# A minibinder on the ribonuclease P protein surface

The binder covered a broad surface of the ribonuclease P protein component from a Lentimicrobiaceae bacterium: the exposed face of a sheet, the loops beside it and the helices on either side. The starting design was a helical minibinder of 71 residues.

Target sequence: MGYTFKKDEKLCSKTHIDSLFANGSSDLVYPFRILAMEIDSMEEPHVQVLISVSKRNFKSAVKRNAIKRRIREAYRRNKHMILSAYDNNSDKRLLIAFIYTAKTIVESSYMEQKLILILQRLTDKDVKINR

Starting binder sequence: QFNMTEEELKMDLKHFKKEYEKLKKEDKELAEIYKKFLEKLKKKPTFEDKKEEFLDFLFNLYEDEIEKLLQ

Computed backbone of the complex, before any changes:
């Protein structure tokens, strides 16, 4: 089972990003704001993620990149939770934005616990965007 | 939409209390914001009242971040 974060799993399409921010479901799970939506797609990947760290809160690019790396690692270790839900739905792709809006750099264990909670919510019940 | 559990609130409160103690020496302005939030929360008698106060605090603290990402 691969836990790597592949390049095609990164959300890069401007059209999809614009749609996600305009139409996506929004949730607040500190230290993140999360946007999520499904699009129609017959092709892999079935989940794409955008990771954003506030320039307003962190002026240093070194700090922003360190936070992004922690978020990527937490996602990489736990993405199986959401990928298993979408492997059986081959005509859809889930788009997720993890927006780190905290004003401090939270501990990695705390961050990972919160990211796990986000992934559970996306698979289970509170953010339902596919109909 | 904002489906916070009691366990999540307890975890987050522990985190904010720890952050407040650090911030008292590092960033007095942010520490005061956290202090006011924690004091308001103590006055709320039920989980639902505490949940509402915490979500309001988070909305006020982080509300404009998404607008910047949309351009």
């Amino acid at each position: 089972m691969g836990y790597t974060f592949k390049k095609d799993e990164k959300l890069c399409s401007k059209t999809h990003i614009d749609s996600l921010f305009a139409n996506g479901s929004s949730d607040l799970v500190y230290p993140f704001r999360i946007l999520a939506m499904e699009i129609d797609s017959m092709e892999e990947p079935h989940v794409q993620v955008l990771i954003s760290v506030s320039k307003r809160n962190f002026k240093s690019a070194v700090k922003r990149n360190a936070i992004k790396r922690r978020i990527r690692e937490a996602y990489r270790r736990n993405k199986h939770m959401i990928l298993s839900a979408y492997d059986n739905n081959s005509d859809k792709r889930l788009l997720i934005a993890f927006i780190y809006t905290a004003k401090t750099i939270v501990e990695s264990s705390y961050m990972e616990q919160k990211l796990i909670l986000i992934l559970q919510r996306l698979t289970d019940k509170d953010v339902k965007i596919n109909r | 939409q904002f489906n916070m559990t009691e366990e999540e609130l307890k975890m987050d409160l522990k985190h904010f209390k720890k952050e407040y103690e650090k911030l008292k020496k590092e960033d007095k302005e942010l520490a005061e914001i956290y202090k006011k939030f924690l004091e308001k929360l103590k006055k709320k008698p039920t989980f639902e009242d505490k949940k509402e106060e915490f979500l309001d605090f988070l909305f006020n603290l982080y509300e404009d971040e998404i607008e910047k990402l949309l351009q």

All structures and outcomes here were computed, and none was measured at the bench.

In the starting model, binder helix 1 lay against the target helix bearing Tyr110, Lys114 and Arg121. Binder helices 1 and 3 met at target Tyr30, while helix 4 and the loop before it reached target Phe21, Ile99 and Arg56. A script chose the changes, and each variant was built on and compared with the baseline, the best design up to that point.

## Helix 4 and the interface edges

The first variant was D12T+L69P+L70M. Binder Asp12 had made a hydrogen bond to target Tyr110 and a salt bridge to Lys114. Leu69 had rested against target Phe21 and Ile99, and Leu70 had no consistent partner. The variant scored below the starting design. It could not be placed reliably on the target, so its contacts were unknown. Proline may have distorted helix 4, and threonine lacked the charge for the salt bridge, but the changes were not separated.

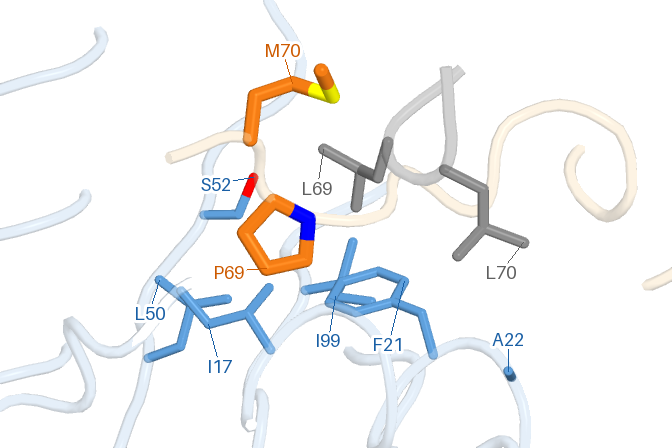
L69P+L70M laid onto the earlier pose near target Ile17, Phe21 and Ile99, with old side chains gray, new ones orange and target residues blue. In every panel, a dashed line is a polar contact in that particular model; a bond that most other predictions lack is treated as absent in the text.

E65D shortened an acidic side chain in the loop before helix 4, where Glu65 had hydrogen-bonded to target Ser54 and touched Thr101. Predicted affinity rose, and the variant became the baseline. Asp65 exchanged those contacts for a salt bridge with target Arg56, suggesting that the shorter side chain held its carboxylate in a better place to meet the arginine.

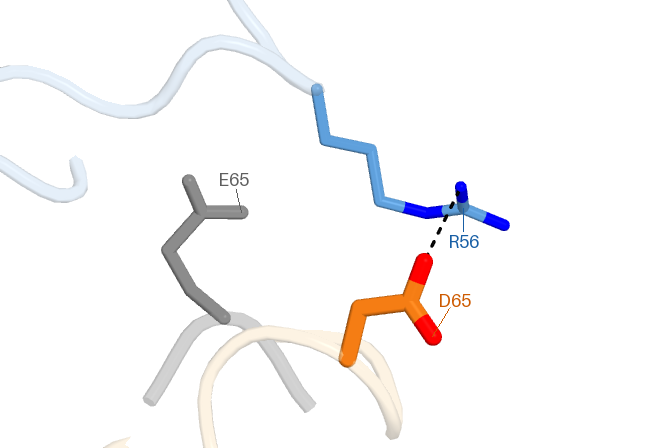
E65D beside target Arg56, with the old binder laid onto the new pose.

N3R+L30I+K68Y changed widely separated sites. The backbone of binder Asn3 had hydrogen-bonded to target Arg121, Leu30 in helix 2 had grazed target Lys103 and Thr104, and Lys68 in helix 4 had no persistent contact on this baseline. The combination was a much poorer predicted binder and gave no dependable pose. An arginine so near target Arg121 could have been repelled, though either of the other changes might have been responsible.

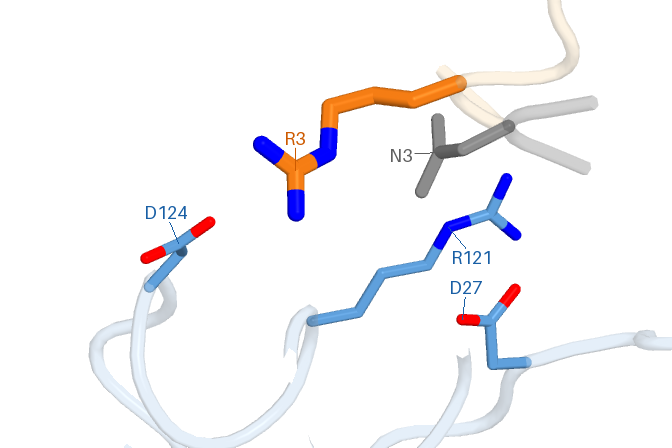
N3R near target Asp27, Arg121 and Asp124.

K68Y was then tried alone, putting an aromatic ring in place of the unengaged lysine. It scored far below the baseline. Tyr68 found no lasting partner either. Elsewhere, binder Leu69 gained contact with target Phe21 and Ser52, while Met11 lost contact with target Gln113. These small differences did not explain so large a drop.

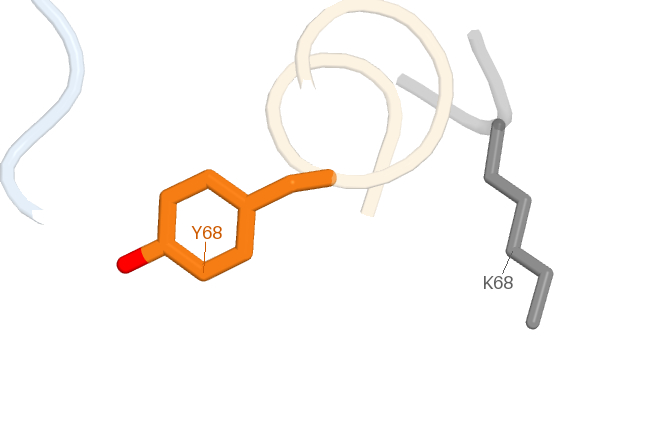
K68Y with the old binder laid onto the new pose and no target residue close enough to draw.

## The sheet face around target Tyr30 and Arg33

F16L replaced a helix 1 phenylalanine that had lain against target Tyr30. Predicted affinity fell sharply, and the binder's position became uncertain. This particular baseline may have relied on the larger ring to stay seated over the tyrosine.

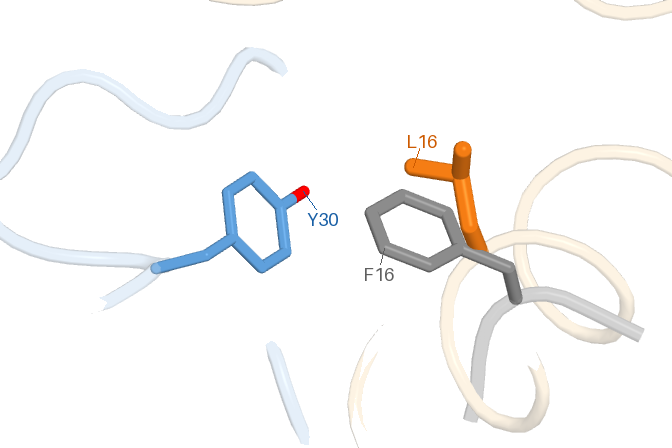
F16L beside target Tyr30.

L61M+K68Y paired the tyrosine with a change in helix 3. Leu61 had leaned on target Lys103, whereas Lys68 had no regular contact. The pair underperformed the baseline in silico. Met61 kept the contact with Lys103, and Tyr68 only brushed target Lys55 and Arg56. Neither appeared to add much to the interface, but the contacts gave no clear cause for the loss.

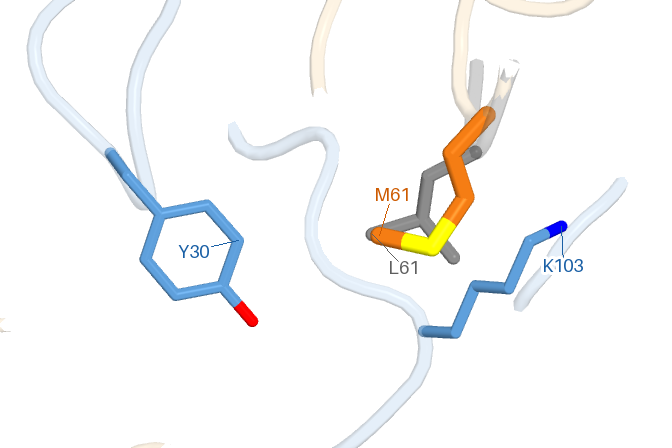
L61M near target Tyr30 and Lys103.

F59E put an acid in helix 3, where Phe59 had made no sustained contact with the target. The variant was a poorer predicted binder. Even so, Glu59 formed a salt bridge with target Arg33 and touched Leu28, and binder Phe2 gained contact with target Asp27. The contacts did not account for the result. Possibly the new ion pair was not enough, by itself, to repay the cost of shedding water or losing the ring.

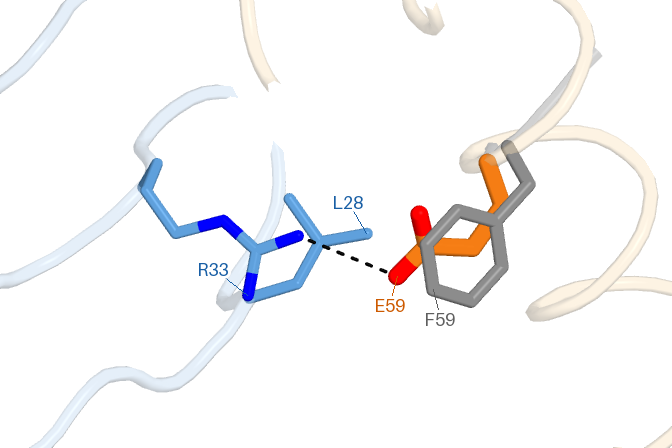
F59E near target Leu28 and Arg33.

With F16M, a flexible methionine took the place of the ring against target Tyr30. It underperformed by a wide margin in silico, and no trustworthy pose emerged. As with leucine, hydrophobic character alone seemed insufficient at this position on the E65D baseline.

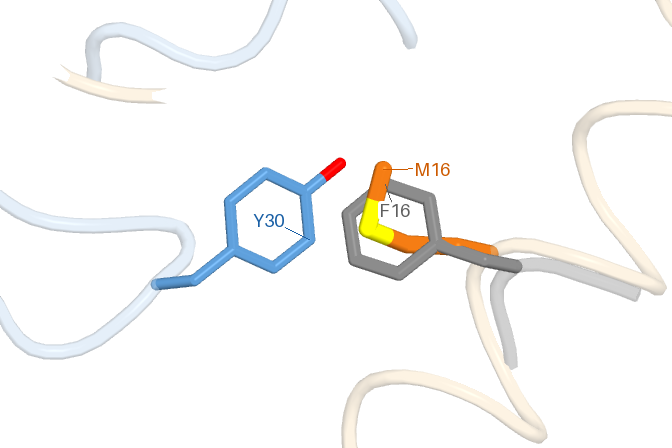
F16M beside target Tyr30.

F59E+I66K+K68Y altered Phe59 in helix 3 and Ile66 and Lys68 in helix 4, none of which had engaged the target consistently. The variant scored above the baseline and replaced it, carrying these changes forward with E65D.

The binder shifted on the target. Glu59 again met target Arg33 and Leu28, and Lys66 formed a salt bridge with target Asp18 while lying against Phe21. Tyr68 rested on target Arg56 and made a backbone-to-backbone hydrogen bond with Lys55. At the N-terminus, binder Phe2 moved from target Leu28 to Asp27 and Val29, gaining a backbone hydrogen bond to Asp27. Binder Asn3 lost its bond to target Arg121, and Met11 lost contact with target Gln113.

Lysine plausibly suited position 66 because its hydrocarbon stem could cover a ring while its tip reached an acid. I66K was never tried alone, however. Since F59E and K68Y had each lowered predicted affinity separately, the gain may have depended on the changes acting together in the shifted pose.

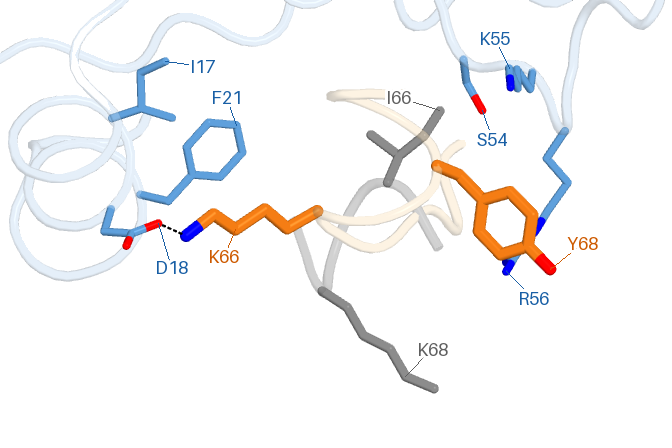
K68Y and I66K near target Asp18, Phe21, Lys55 and Arg56, with the old binder laid onto the new pose.

On the new baseline, F16E introduced a charge where Phe16 had still been in contact with target Tyr30. Predicted affinity fell steeply, and the complex could not be modelled with confidence. A carboxylate was probably costly to bury beside the aromatic ring.

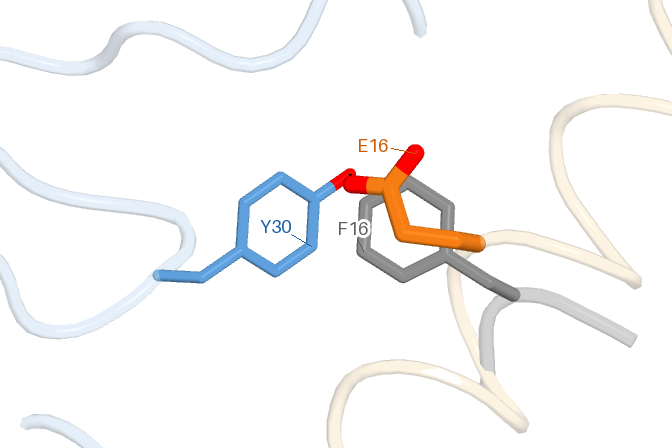
F16E beside target Tyr30.

## The target loops and the Phe21 patch

E19M+D64Y removed two binder acids. Glu19 in helix 1 had hydrogen-bonded to target Thr104, and Asp64, in the loop before helix 4, had only skimmed target Arg56. This variant scored below the baseline. Met19 made glancing contact with target Tyr30, Thr104 and Ile105, while Tyr64 settled against target Arg33 and Leu35. Binder Asp12 also reached target Tyr30, and Tyr68 gained a hydrogen bond to target Arg56. Losing the Glu19 hydrogen bond may have outweighed these additions, although neither change was isolated.

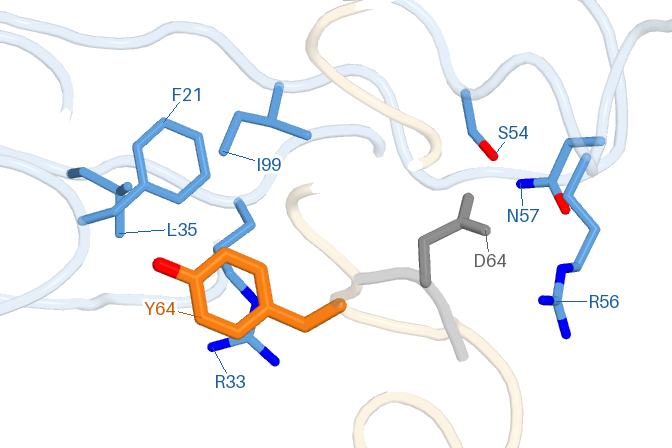
D64Y near target Arg33, Leu35 and Arg56.

L69N made a helix 4 position polar. Leu69 had contacted target Phe21, Ser54 and Ile99, with a backbone hydrogen bond to Ser52. Predicted affinity was about the same, and the baseline was kept. Asn69 retained the backbone bond and the Ile99 contact but not the others, and binder Leu70 lost target Ile17. Elsewhere, binder Asn3 regained its bond to target Arg121, while Asp12 and Leu23 reached target Tyr30 and Lys103, respectively. The gains may have balanced the losses, and the backbone bond evidently did not require leucine.

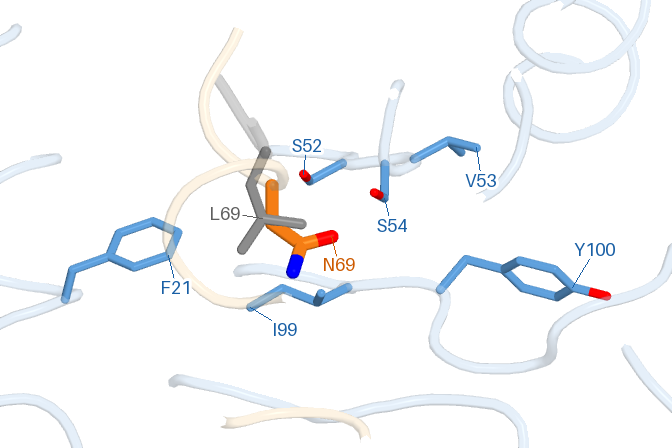
L69N near target Phe21, Ser52 and Ile99.

L61M was next tried alone. On this baseline, Leu61 had both touched target Lys103 and made a backbone hydrogen bond to it. The variant scored roughly level with the baseline and was not carried forward. Met61 stayed against Lys103 without the hydrogen bond, and binder Asn3 recovered its bond to target Arg121. Either hydrophobic side chain seemed able to cover the lysine's stem.

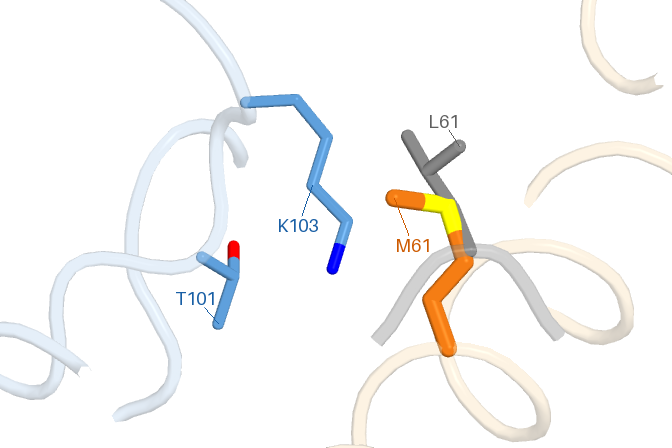
L61M near target Thr101 and Lys103.

Y62W+K66L enlarged an aromatic residue in the loop and removed a charge from helix 4. Tyr62 had lain against target Arg33, Ile99 and Thr101, and Lys66 had engaged target Asp18 and Phe21. The result was a far poorer predicted binder. Trp62 kept Arg33 and Ile99 but lost Thr101, and Leu66 kept only Phe21. Binder Asp65 lost its salt bridge to target Arg56, and Leu69 lost target Ser52 and Ser54, although the Asn3 bond to target Arg121 returned. The bulkier ring, the missing charge or both probably unsettled this end of the interface.

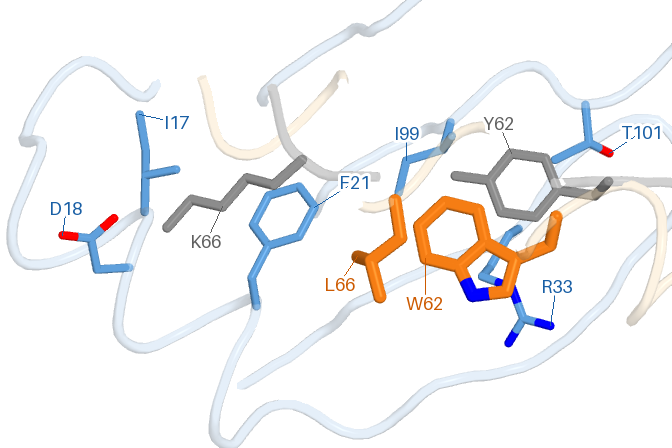
Y62W+K66L near target Asp18, Phe21, Arg33, Ile99 and Thr101.

## The binder's N-terminus and helix 1

Q1S+F16L shortened the first residue, which had rested on target Asp27, and again replaced the ring beside target Tyr30. The variant outperformed the baseline in silico, and both changes were carried forward. Ser1 made only faint contact with Asp27, Leu16 sat against Tyr30, and binder Asn3 regained its backbone bond to target Arg121.

F16L alone had scored far below an earlier baseline. The contacts since acquired by helices 3 and 4 may have made the ring dispensable, or Ser1 may have helped the N-terminus settle. The gain could not be assigned to either change, and the Asn3 bond had also returned in variants that did not improve.

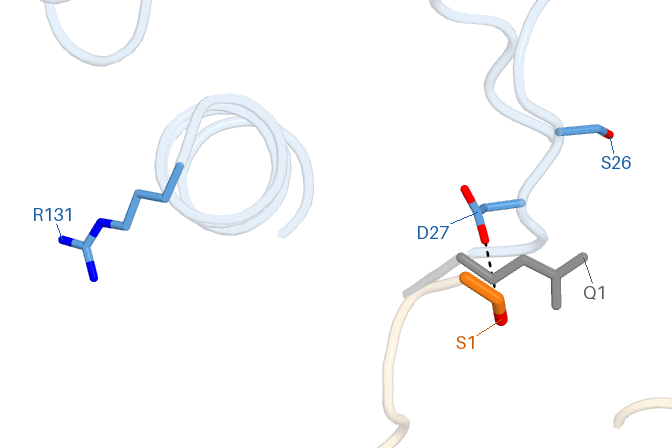
Q1S near target Ser26, Asp27 and Arg131.

E8Q+F54L+E59D made conservative changes in helices 1 and 3. Glu8 had formed salt bridges with target Lys114 and Arg121 and touched Leu117. Phe54 had adjoined target Tyr30, and Glu59 had engaged target Leu28 and Arg33. Predicted affinity fell a long way, leaving the baseline in place, and the variant had no reliable pose. Neutralizing Glu8, shrinking Phe54 and shortening Glu59 could each have weakened a contact, but their shares were unknown.

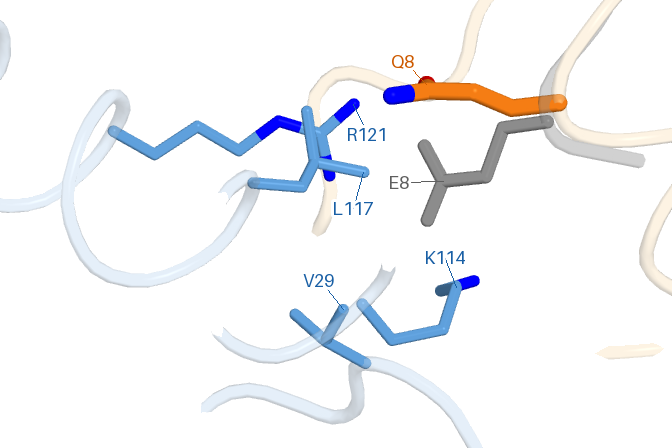
E8Q laid onto the earlier pose near target Val29, Lys114, Leu117 and Arg121.

## The whole interface

The best design overall carried Q1S+F16L+F59E+E65D+I66K+K68Y. It was a far better predicted binder than the starting design, and its interface was modelled with confidence.

Final binder sequence: SFNMTEEELKMDLKHLKKEYEKLKKEDKELAEIYKKFLEKLKKKPTFEDKKEEFLDFLENLYEDDKEYLLQ

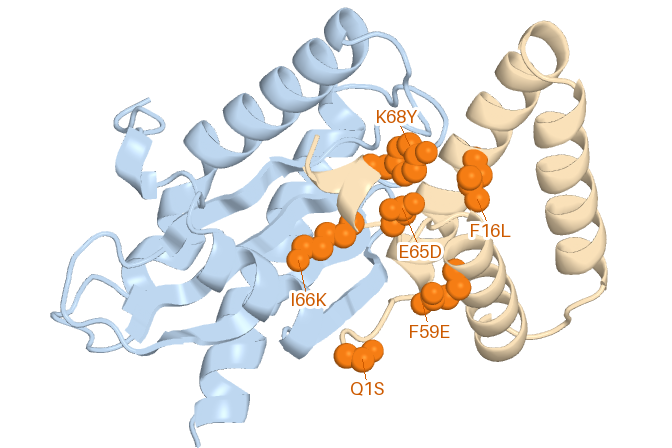
The final complex, with the target pale blue, the binder pale orange and side chains that differ from the start as orange spheres.

The predictions favored a hydrophobic center flanked by complementary charges. Binder Leu16, Phe54 and Leu58 surrounded target Tyr30, with Glu19 hydrogen-bonding to that tyrosine and to target Thr104. Binder acids faced the target's basic residues: Glu8 met Lys114 and Arg121, Asp12 met Lys114, Glu59 met Arg33, and Asp65 met Arg56. Only the short acid at position 65 was shown to help as a single change.

Around helix 4, the predictions favored Lys66 against target Asp18 and Phe21, in combination with Glu59 and Tyr68, and with Tyr62 retained beside target Arg33 and Thr101. Binder position 61 accepted leucine or methionine, and position 69 accepted leucine or asparagine with its backbone bond intact.

The predictions disfavored an acid at binder position 16, as well as methionine on the baseline where it was tried. They also went against combinations that removed the acids at 8, 12 or 19, put proline in helix 4, or paired Trp62 with Leu66. An added contact did not guarantee higher predicted affinity, and changes that scored poorly alone were worth revisiting with new partners or after the pose had shifted.